Student: The target is a nucleotide-binding protein from bacteria, and the sequence shown may be only one domain of it. The binder is a minibinder of 63 residues.
Target sequence: MTLLVSDTGPIISLLLVDLFDIIEKLFPDYLIPDAVWKELTNHNEILPFKRELSILSQKSRIINDYYFPISGIDKGETETIILCKNLNADILLIDDKKARQKAELLGIKCIGTLGLLYFAKQKMIIHELRPIFMKLIENKRYYSKKYINMFLTKSEEFPI
Starting binder, the first parent sequence: MSPFAKQILDLEKAGKLSSEATVLLLFRYADEDEPPPGAEEEVEEFIKAKEKGSSFLFGDDDQ

Co-folded model of the target and the binder:
């Protein structure tokens, strides 16, 4: 079965647009490392999402095998890459460019929040991307305009 | 849209790239006007994977 590991950023983005549940709907078998869980519990904007945080606490894993530092990225991002390697995860959900690039050098396939949302539309879990992308912007979750409009065009929706 | 990103989308429309590969490639290259070193080789690897019928995200659940 496909195993997904998630970084902090995509989870925050999905919570802020009330679409957290699409992660499990697309990837029933997903995990987060302990460092990501700790980052989430320190993020004031999402503390009201008690049900979702309870689910995430049960998806948390401590790195028990090989732990190796990775230069130039934060602890949460480092642990997502290590967890992916230790469990042979199929995909990493991550938005940070530097962390994505390091993961890809290690052979890990990466998708971002917008790509995940695109697949949710393809599987008819959500109906339109454009309103959701507007909500991300309203909640100060920024992606390049070119990247946003690429998905809108691919999805046959009007650009922003 | 960047010329490289348009090229990736055109390959998908032509049936040479899977939707999964296209999403991954757009994540990496949506803002790149020219392919960085290794990018064209990566696209070719995904084209070959499509020819073999390989899937890496939604295997058993998306027949």
């Amino acid at each position: 079965m496909t195993l997904l590991v998630s970084d902090t950023g995509p989870i925050i983005s999905l919570l802020l647009v009330d679409l957290f549940d699409i992660i499990e709907k697309l990837f029933p078998d997903y995990l987060i490392p302990d460092a990501v869980w700790k980052e989430l519990t320190n993020h004031n904007e999402i503390l009201p999402f008690k049900r979702e945080l309870s689910i995430l606490s049960q998806k948390s894993r401590i790195i028990n095998d090989y732990y190796f530092p990775i230069s130039g990225i934060d602890k949460g991002e480092t642990e997502t890459i290590i967890l992916c390697k230790n469990l042979n995860a199929d995909i990493l959900l991550i938005d940070d460019k530097k962390a994505r690039q390091k993961a890809e050098l290690l052979g890990i396939k990466c998708i971002g929040t917008l790509g995940l949302l695109y697949f949710a539309k393809q599987k008819m879990i959500i109906h339109e991307l454009r309103p959701i992308f507007m909500k991300l912007i309203e909640n100060k979750r920024y992606y390049s305009k070119k990247y946003i409009n690429m998905f809108l065009t691919k999805s046959e929706e009007f650009p922003i | 849209m960047s010329p490289f990103a348009k090229q990736i989308l055109d390959l998908e429309k032509a049936g040479k790239l899977s939707s999964e590969a296209t999403v991954l490639l757009l994540f990496r290259y949506a803002d790149e006007d020219e392919p960085p070193p290794g990018a064209e080789e990566e696209v070719e690897e995904f084209i070959k994977a499509k020819e073999k019928g390989s899937s890496f995200l939604f295997g058993d659940d998306d027949q």

Tutor: Every structure and every effect on binding discussed here is a reasonable guess from a structure prediction model, not something measured.

Student: Round one makes four replacements: Leu24 to Met and Leu26 to Phe in the binder's second helix, and Asp31 to Glu and Glu32 to Gln in the loop after it. Do they tend to improve or spoil binding to the target?

Tutor: Neither, by the prediction; the set comes out about level, and the parent sequence stays as it was. Leu26 packs on the target's Met150, and Phe26 reaches Phe151 and Lys154 as well. Met24, however, loses most of Leu24's packing on Lys109 and Cys110. Glu31 keeps the hydrogen bond to Ser144 that Asp31 makes, while residue 32 has little contact either way. Elsewhere, the backbone hydrogen bond from the binder's Leu57 to Thr2 disappears. Perhaps the gains and losses cancel, but the four can't be judged separately.

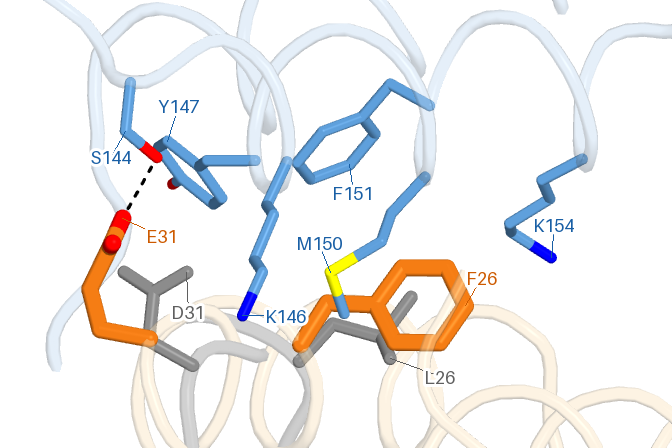
Leu26 to Phe and Asp31 to Glu, with the old side chains gray, the new ones orange and the target's residues blue, including Ser144, Met150, Phe151 and Lys154. Dashes in these pictures mark polar contacts in a single prediction; the description keeps to bonds found in a majority of the models.

Student: Next is a single replacement in that loop, Ala30 to Lys. Is this variant likely to gain or lose affinity for the target?

Tutor: Likely to lose affinity, according to the model, so the parent sequence is kept. Ala30 is a small residue resting against the target's Tyr147 and Met150. Lys30 has no steady contact with the target, and the whole binder is predicted to sit differently. A long, charged side chain probably fits poorly where a small, nonpolar one was lying against Tyr147 and Met150.

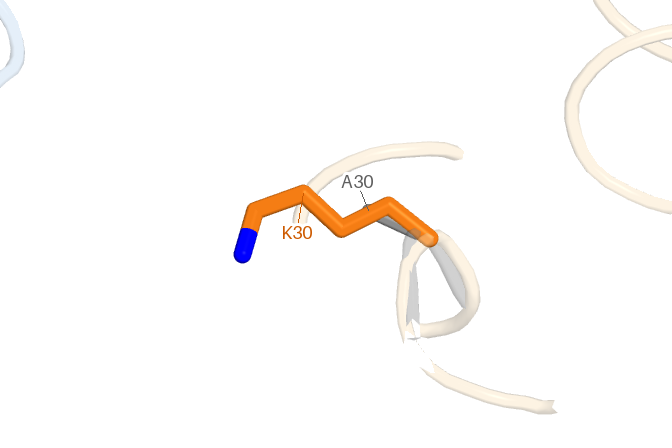
Ala30 to Lys, with the old binder laid onto the new pose; no target residue is close enough to be drawn.

Student: Suppose four replacements are made together: Ala5 to Ile in the first helix, Val23 to Thr in the second, and Phe56 to Lys and Phe58 to Met in the later loop. Would binding to the target suffer?

Tutor: Yes, it is predicted to suffer badly, and none of the four is carried forward. In the parent sequence, Ala5 touches Met150, Val23 packs among Gly115, Tyr118, Phe119 and Phe151, Phe56 lies on Lys109, and Phe58 covers Leu26, Phe27, Phe119 and Lys123. The model finds no reliable placement for the variant, so there are no new contacts to compare. One plausible strain is Lys56, which would bring a positive charge towards the target's Lys109, but the blame can't be divided.

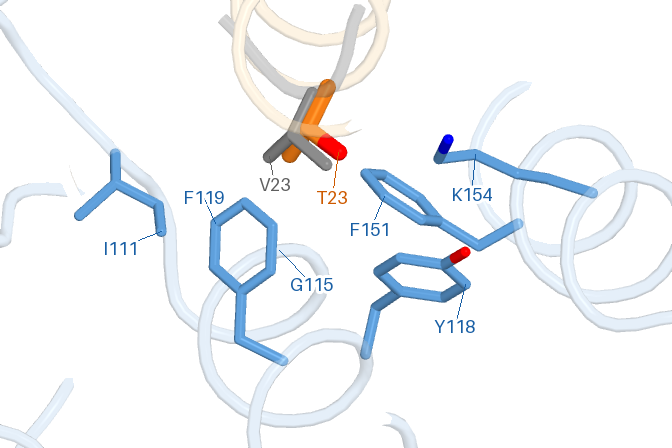
Val23 to Thr, near the target's Gly115, Tyr118, Phe119 and Phe151.

Student: Now Phe58 alone, changed to Gln. Does that tend to improve or spoil binding?

Tutor: It is predicted to spoil it, by a large margin, so Phe58 stays. This loop residue lies against the target's Leu26, Phe27, Phe119 and the side chain of Lys123. With Gln58 the model no longer commits to a binding pose. The likely reason is that a polar amide is a poor substitute for an aromatic ring on a mostly greasy surface.

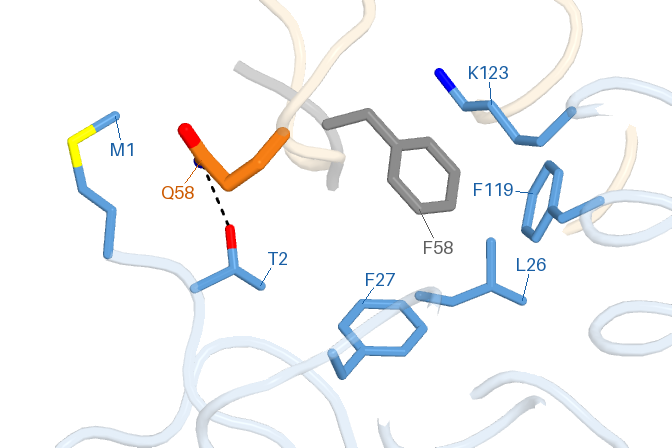
Phe58 to Gln, near the target's Leu26, Phe27, Phe119 and Lys123.

Student: What about Val23 to Arg, on the second helix? Is it likely to gain or lose affinity?

Tutor: Likely to lose a great deal, in the model's estimate; the parent sequence stands. Val23 is a compact, nonpolar residue held among Gly115, Tyr118, Phe119 and Phe151 of the target. Arg23 is much larger and carries a charge, which probably suits those surroundings badly. The predicted complex becomes too uncertain to say where the new side chain would go.

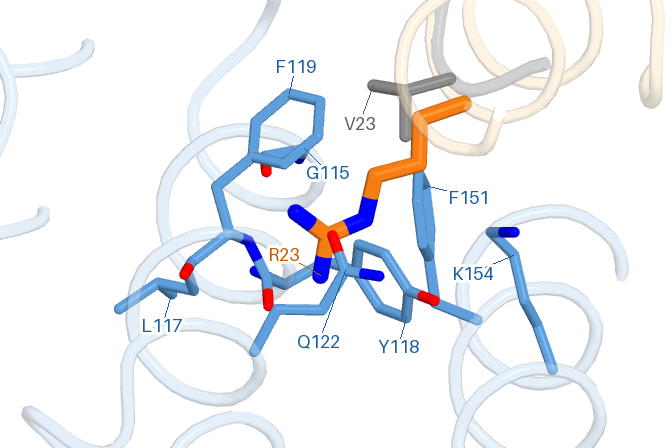
Val23 to Arg, laid onto the earlier design's pose, near the target's Gly115, Tyr118, Phe119 and Phe151.

Student: Back to position 58, with Phe58 to Asn this time. Would binding suffer?

Tutor: Yes, again severely by the prediction, and Phe58 is retained. Asn is shorter than Gln but has the same kind of polar end. It would replace the ring that covers Leu26, Phe27, Phe119 and Lys123, and once more no trustworthy pose emerges. Both amides would give up aromatic, nonpolar surface, which is the probable common cause.

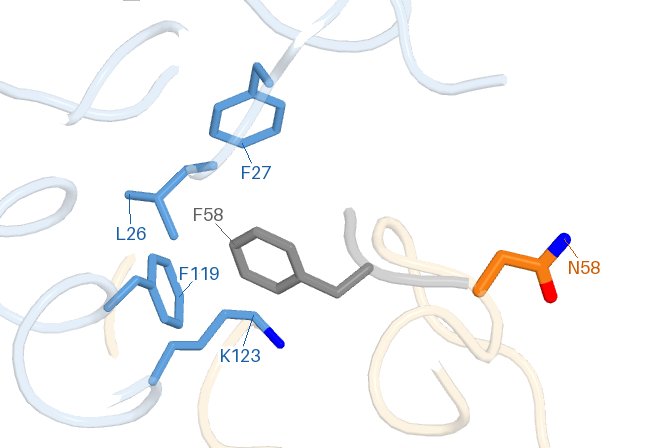
Phe58 to Asn, laid onto the earlier design's pose, near the target's Leu26, Phe27, Phe119 and Lys123.

Student: This round has four replacements: Leu9 to Gln in the first helix, and Leu26 to Phe, Phe27 to Leu and Arg28 to Met in the second. Do they improve or spoil binding together?

Tutor: Together they are predicted to spoil it heavily, so all four are dropped. Leu9 packs on the target's Lys154 and Leu26 on Met150. Phe27 is buried among Arg100, Cys110, Ile111, Gly112 and Tyr147, while Arg28 forms a salt bridge with Glu104, though it also sits near the like charge of Arg100. Met28 could not keep that salt bridge, which may be part of the loss. The model gives no dependable pose, and the shares can't be separated.

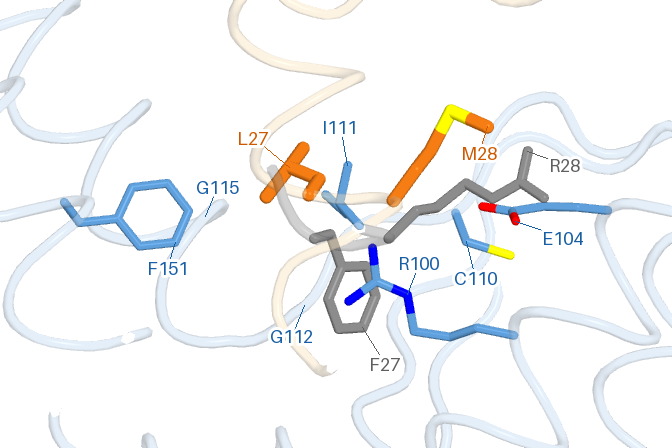
Phe27 to Leu and Arg28 to Met, near the target's Arg100, Glu104, Cys110, Ile111 and Gly112.

Student: Ser19 to Glu comes next, a single replacement on the second helix. Is it likely to gain or lose affinity?

Tutor: Likely to gain affinity, the model says, and the variant becomes the new parent sequence. Ser19 makes one hydrogen bond, to the target's Gln122. Glu19 keeps a hydrogen bond there, adds one to Tyr118, and packs against Tyr118 and Phe119. Its longer, polar side chain can probably do more than serine beside these residues. As this is the only replacement, the predicted gain belongs to it.

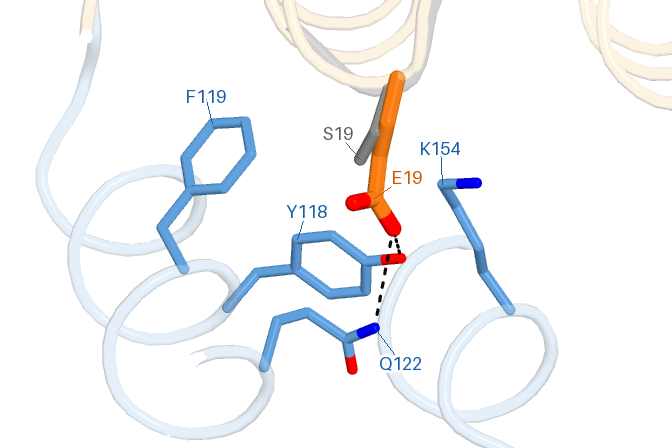
Ser19 to Glu, near the target's Tyr118, Phe119, Gln122 and Lys154.

Student: On that new parent, take Phe27 to Tyr and Arg28 to Lys in the second helix, Ala30 to Gly in the loop, and Lys50 to Val in the third helix. Would binding suffer?

Tutor: No, binding is predicted to improve, and all four are carried forward into the next parent sequence. Tyr27 keeps Phe27's packing on Arg100, Cys110, Ile111, Gly112 and Tyr147, and its side chain adds a hydrogen bond to the backbone of Ile94. Lys28 still packs on Glu104 but no longer shows the salt bridge. Gly30 makes only slight contact, with Lys146, and residue 50 has no steady contact before or after. Tyr27's extra bond is a likely contributor, yet the gain belongs to the set.

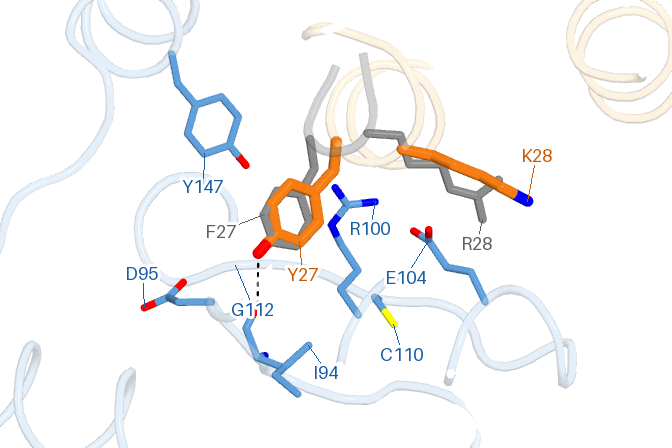
Phe27 to Tyr and Arg28 to Lys, near the target's Ile94, Arg100, Glu104, Cys110 and Tyr147.

Student: From there, consider Tyr27 to Asp, Gly30 to Ser, Phe56 to Trp and Phe58 to Leu. Does this set improve or spoil binding?

Tutor: It is predicted to spoil it strongly, so the parent sequence holds. The new contacts look respectable, which makes this a useful caution. Asp27 forms a salt bridge with Arg100 and hydrogen bonds to Tyr147 and the backbone of Gly112, but loses Tyr27's bond to Ile94 and its packing on Cys110. Ser30 touches Met150, and Trp56 gains packing on Asp90 and Lys109 and a backbone hydrogen bond to Thr2. Leu58 keeps Phe27, Phe119 and Lys123 but gives up Leu26. These contacts don't explain so large a drop.

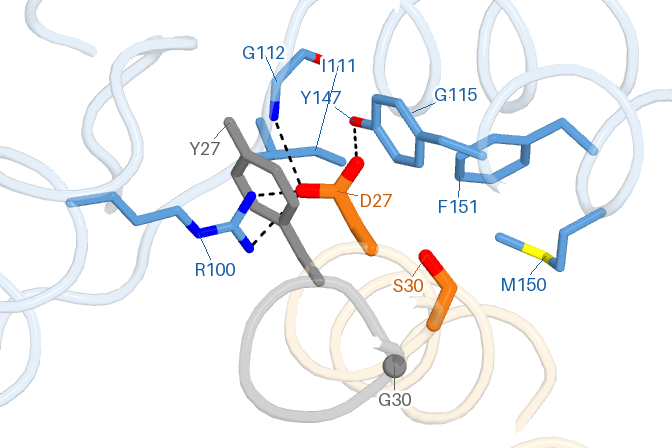
Tyr27 to Asp and Gly30 to Ser, near the target's Arg100, Ile111, Gly112, Tyr147 and Met150.

Student: Phe58 to His, by itself: is it likely to gain or lose affinity?

Tutor: Likely to lose affinity, in the prediction, and Phe58 remains. His58 leaves Leu26, Phe27, Phe119 and Lys123 and makes only slight contact with the target's Met1 and Thr2. Leu24, Leu26 and Phe46 of the binder each pick up a contact, which evidently doesn't compensate. Histidine has a ring too, but a more polar one, so aromaticity alone seems not to be enough here.

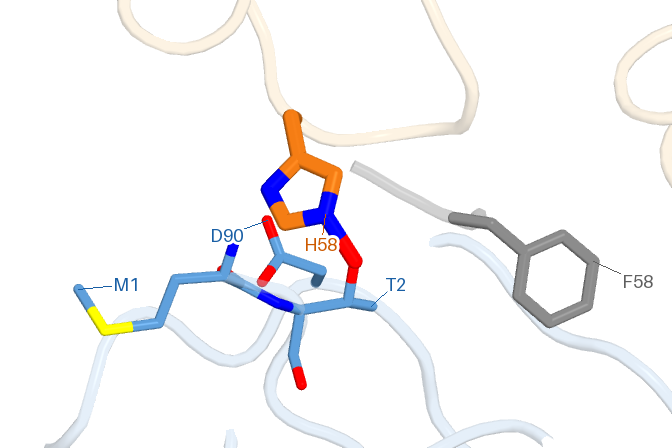
Phe58 to His, with the old binder laid onto the new pose, near the target's Met1, Thr2 and Asp90.

Student: And if Glu19, now part of the parent sequence, became Leu? Would binding suffer?

Tutor: Yes, very much so by the model's reckoning, and Glu19 stays. In the current parent it hydrogen-bonds to Tyr118 and Gln122, packs on both of them and on Phe119, and forms a salt bridge with Lys154. Leucine could offer packing, but no charge or hydrogen bond from its side chain. That probably matters here, though the variant has no settled pose to inspect.

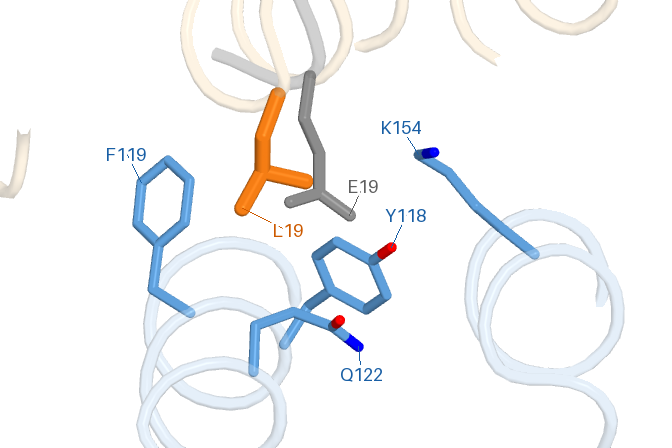
Glu19 to Leu, near the target's Tyr118, Phe119, Gln122 and Lys154.

Student: Leu26 to Ala shortens a side chain on the second helix. Does it improve or spoil binding?

Tutor: It is predicted to spoil it, though not as drastically as the last one, and Leu26 is kept. Ala26 still touches the target's Met150, and there are new backbone hydrogen bonds from Tyr27 to Tyr147 and from Lys28 to Arg100. The listed contacts therefore don't account for the loss. A smaller nonpolar surface against Met150 is a reasonable guess.

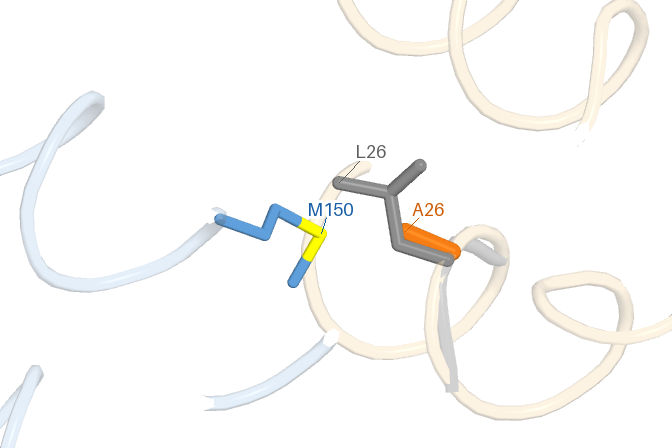
Leu26 to Ala, near the target's Met150.

Student: Four at once again: Glu12 to Asp in the first helix, with Glu19 to Ser, Thr22 to Tyr and Tyr27 to Asp in the second. Likely to gain or lose affinity?

Tutor: Likely to lose a lot of affinity, as modelled, so the parent sequence is unchanged. Glu12 and Glu19 both form salt bridges with the target's Lys154, Thr22 only brushes that residue, and Tyr27 fills the site around Ile111 and Tyr147. Ser19 would remove one of the negative charges facing Lys154, a plausible part of the damage. No pose is reliable enough to say more or to single out one replacement.

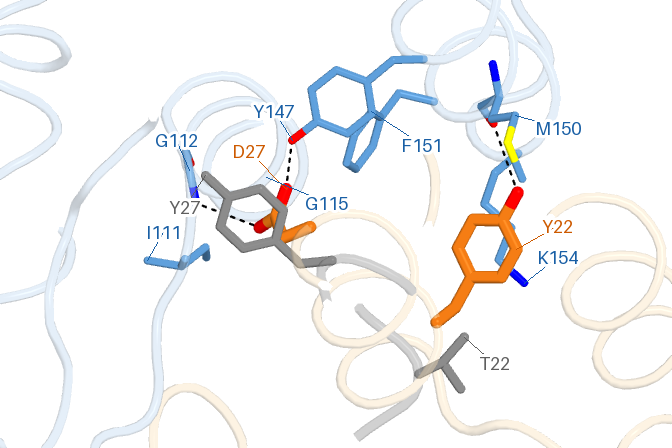
Thr22 to Tyr and Tyr27 to Asp, near the target's Ile111, Gly112, Tyr147, Met150 and Lys154.

Student: Next, Ser2 to Ile near the start of the chain, Glu12 to Asp, Glu19 to Arg, and Gly59 to Val in the later loop. Would binding suffer?

Tutor: Yes, the predicted loss is large, and none of these is adopted. Ser2 has only a glancing contact with Lys146, while Gly59 makes a backbone hydrogen bond to the target's Thr2. The clearest concern is Arg19, which would put a positive charge near Lys154 where Glu19 offers a negative one. That is an inference, since the model settles on no pose and the replacements came together.

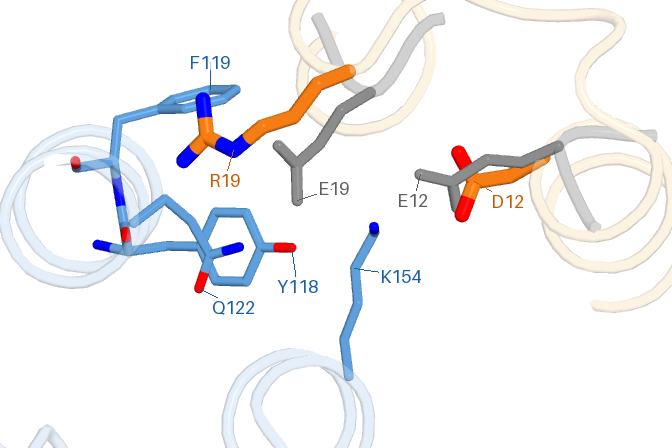
Glu12 to Asp and Glu19 to Arg, laid onto the earlier design's pose, near the target's Tyr118, Phe119, Gln122 and Lys154.

Student: Then Glu12 to Trp, Val23 to Leu, Tyr27 to His and Gly59 to Ala. Do they improve or spoil binding?

Tutor: They are expected to spoil it, and by a wide margin, so the parent sequence carries on. Trp12 can't form Glu12's salt bridge with Lys154, which may be one cause. Val23 packs on Tyr118, Phe119 and Phe151, Tyr27 reaches Ile94 and its neighbors, and Gly59 bonds to Thr2; what their replacements would do is unclear without a dependable pose.

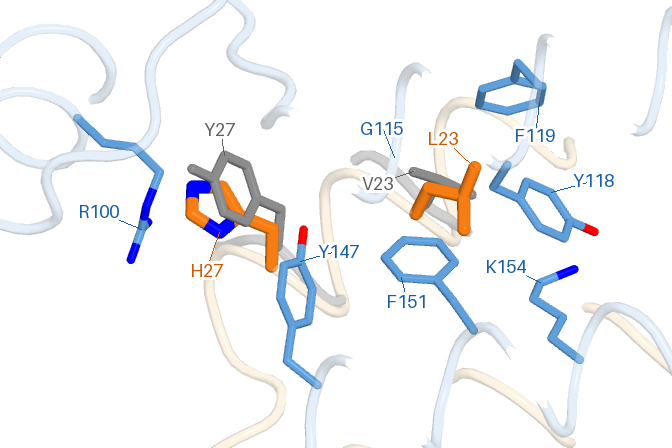
Val23 to Leu and Tyr27 to His, laid onto the earlier design's pose, near the target's Arg100, Tyr118, Phe119, Tyr147 and Phe151.

Student: Another set: Leu9 to Gln, Val23 to Leu, Leu26 to Arg and Lys28 to Glu. Likely to gain or lose affinity?

Tutor: Likely to lose it, and heavily, by the prediction; all four are set aside. Leu9 packs on Lys154, Val23 on Tyr118, Phe119 and Phe151, and Leu26 on Met150. Lys28 lies against Glu104, so Glu28 would place two negative charges close together, a probable source of trouble. The variant's pose is again uncertain, and the other three may matter as much.

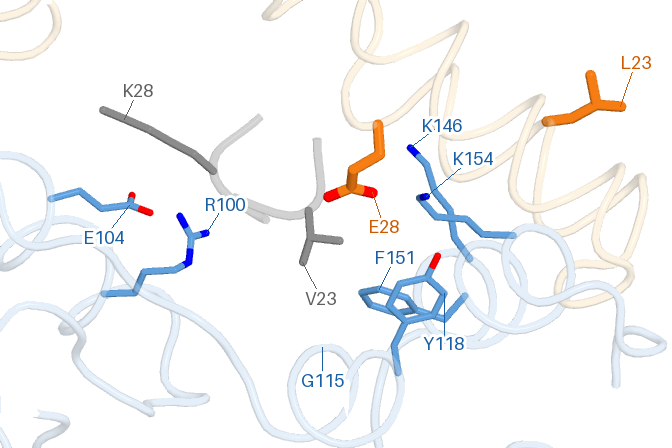
Val23 to Leu and Lys28 to Glu, laid onto the earlier design's pose, near the target's Arg100, Glu104, Tyr118, Phe119's neighbor Gly115 and Phe151.

Student: Glu12 to Gln changes little but the charge. Would binding suffer from that alone?

Tutor: Yes, and greatly, if the model is right, so Glu12 stays. Gln12 is nearly the same size but neutral, so it can't keep the salt bridge with the target's Lys154. Losing that charge is the natural explanation, although no firm pose is available to confirm it. As a single replacement, this ties the predicted loss to position 12.

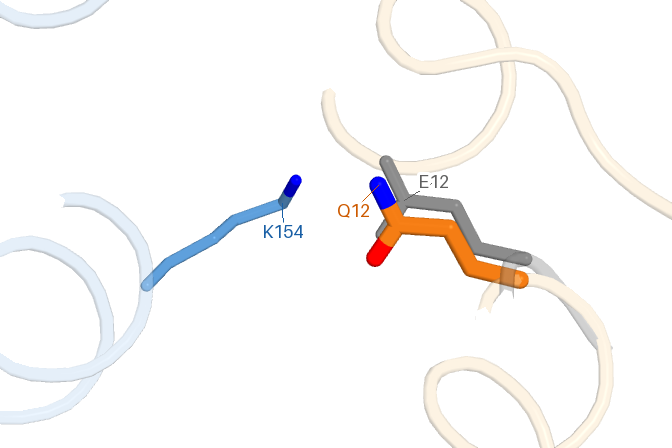
Glu12 to Gln, laid onto the earlier design's pose, near the target's Lys154.

Student: Finally, Leu26 to His, Leu57 to Phe, Phe58 to Arg and Gly59 to Lys. Does this set improve or spoil binding?

Tutor: It is predicted to spoil it badly, and the parent sequence is left alone. Leu26 packs on Met150, Leu57 on Ile91 and Phe119, and Phe58 on its usual patch, while Gly59 bonds to Thr2 through its backbone. Arg58 would bring a positive charge close to Lys123 and replace a nonpolar ring, which probably hurts. The pose is unresolved, so the effects of the four remain tangled.

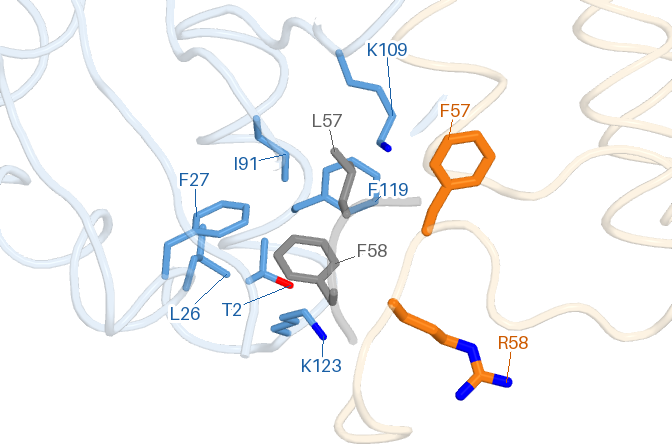
Leu57 to Phe and Phe58 to Arg, laid onto the earlier design's pose, near the target's Leu26, Phe27, Ile91, Phe119 and Lys123.

Student: Which sequence is the best overall, then?

Tutor: It is the parent sequence that has stood since Tyr27 came in. It differs from the starting binder by Ser19 to Glu, Phe27 to Tyr, Arg28 to Lys, Ala30 to Gly and Lys50 to Val. It is predicted to bind far better than the start, with a confidently modelled interface.
Final binder: MSPFAKQILDLEKAGKLSEEATVLLLYKYGDEDEPPPGAEEEVEEFIKAVEKGSSFLFGDDDQ

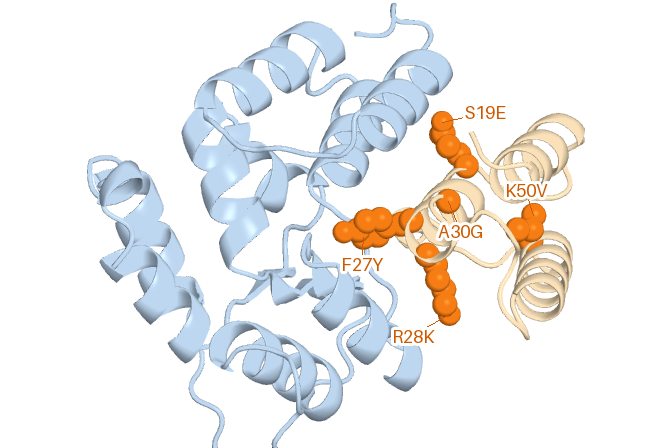
The whole final complex, with the target pale blue, the binder pale orange and the side chains that differ from the start shown as orange spheres.

Student: What does this target want from a binder?

Tutor: The predictions favor a second helix and a later loop that supply nonpolar surface, with acidic residues placed to meet Lys154. At position 58 they favor Phe over the target's Leu26, Phe27, Phe119 and Lys123; Gln, Asn and His each lose on their own. At position 23 they favor a compact nonpolar residue such as Val, and Arg is strongly disfavored. Leu at 26 does better than Ala against Met150.

Charge matters just as much. Glu12 and Glu19 both face Lys154, and neutral Gln12 or Leu19 alone is enough for a large predicted loss. Glu19 also serves Tyr118 and Gln122, which helps explain its advantage over Ser.

Some lessons are softer. Tyr27 looks well suited to its site, with packing and a bond to Ile94, but it was only ever tested in company. The same is true of Lys28 beside Glu104, and of Gly59, whose replacements all came in failing sets. Position 30 seems to prefer something small, since Lys alone does worse. What the predictions advise against is polar side chains at 58, a positive charge at 23, and loss of the negative charge at 12 or 19. They also warn that a good-looking list of contacts, like Asp27's, doesn't guarantee a better binder.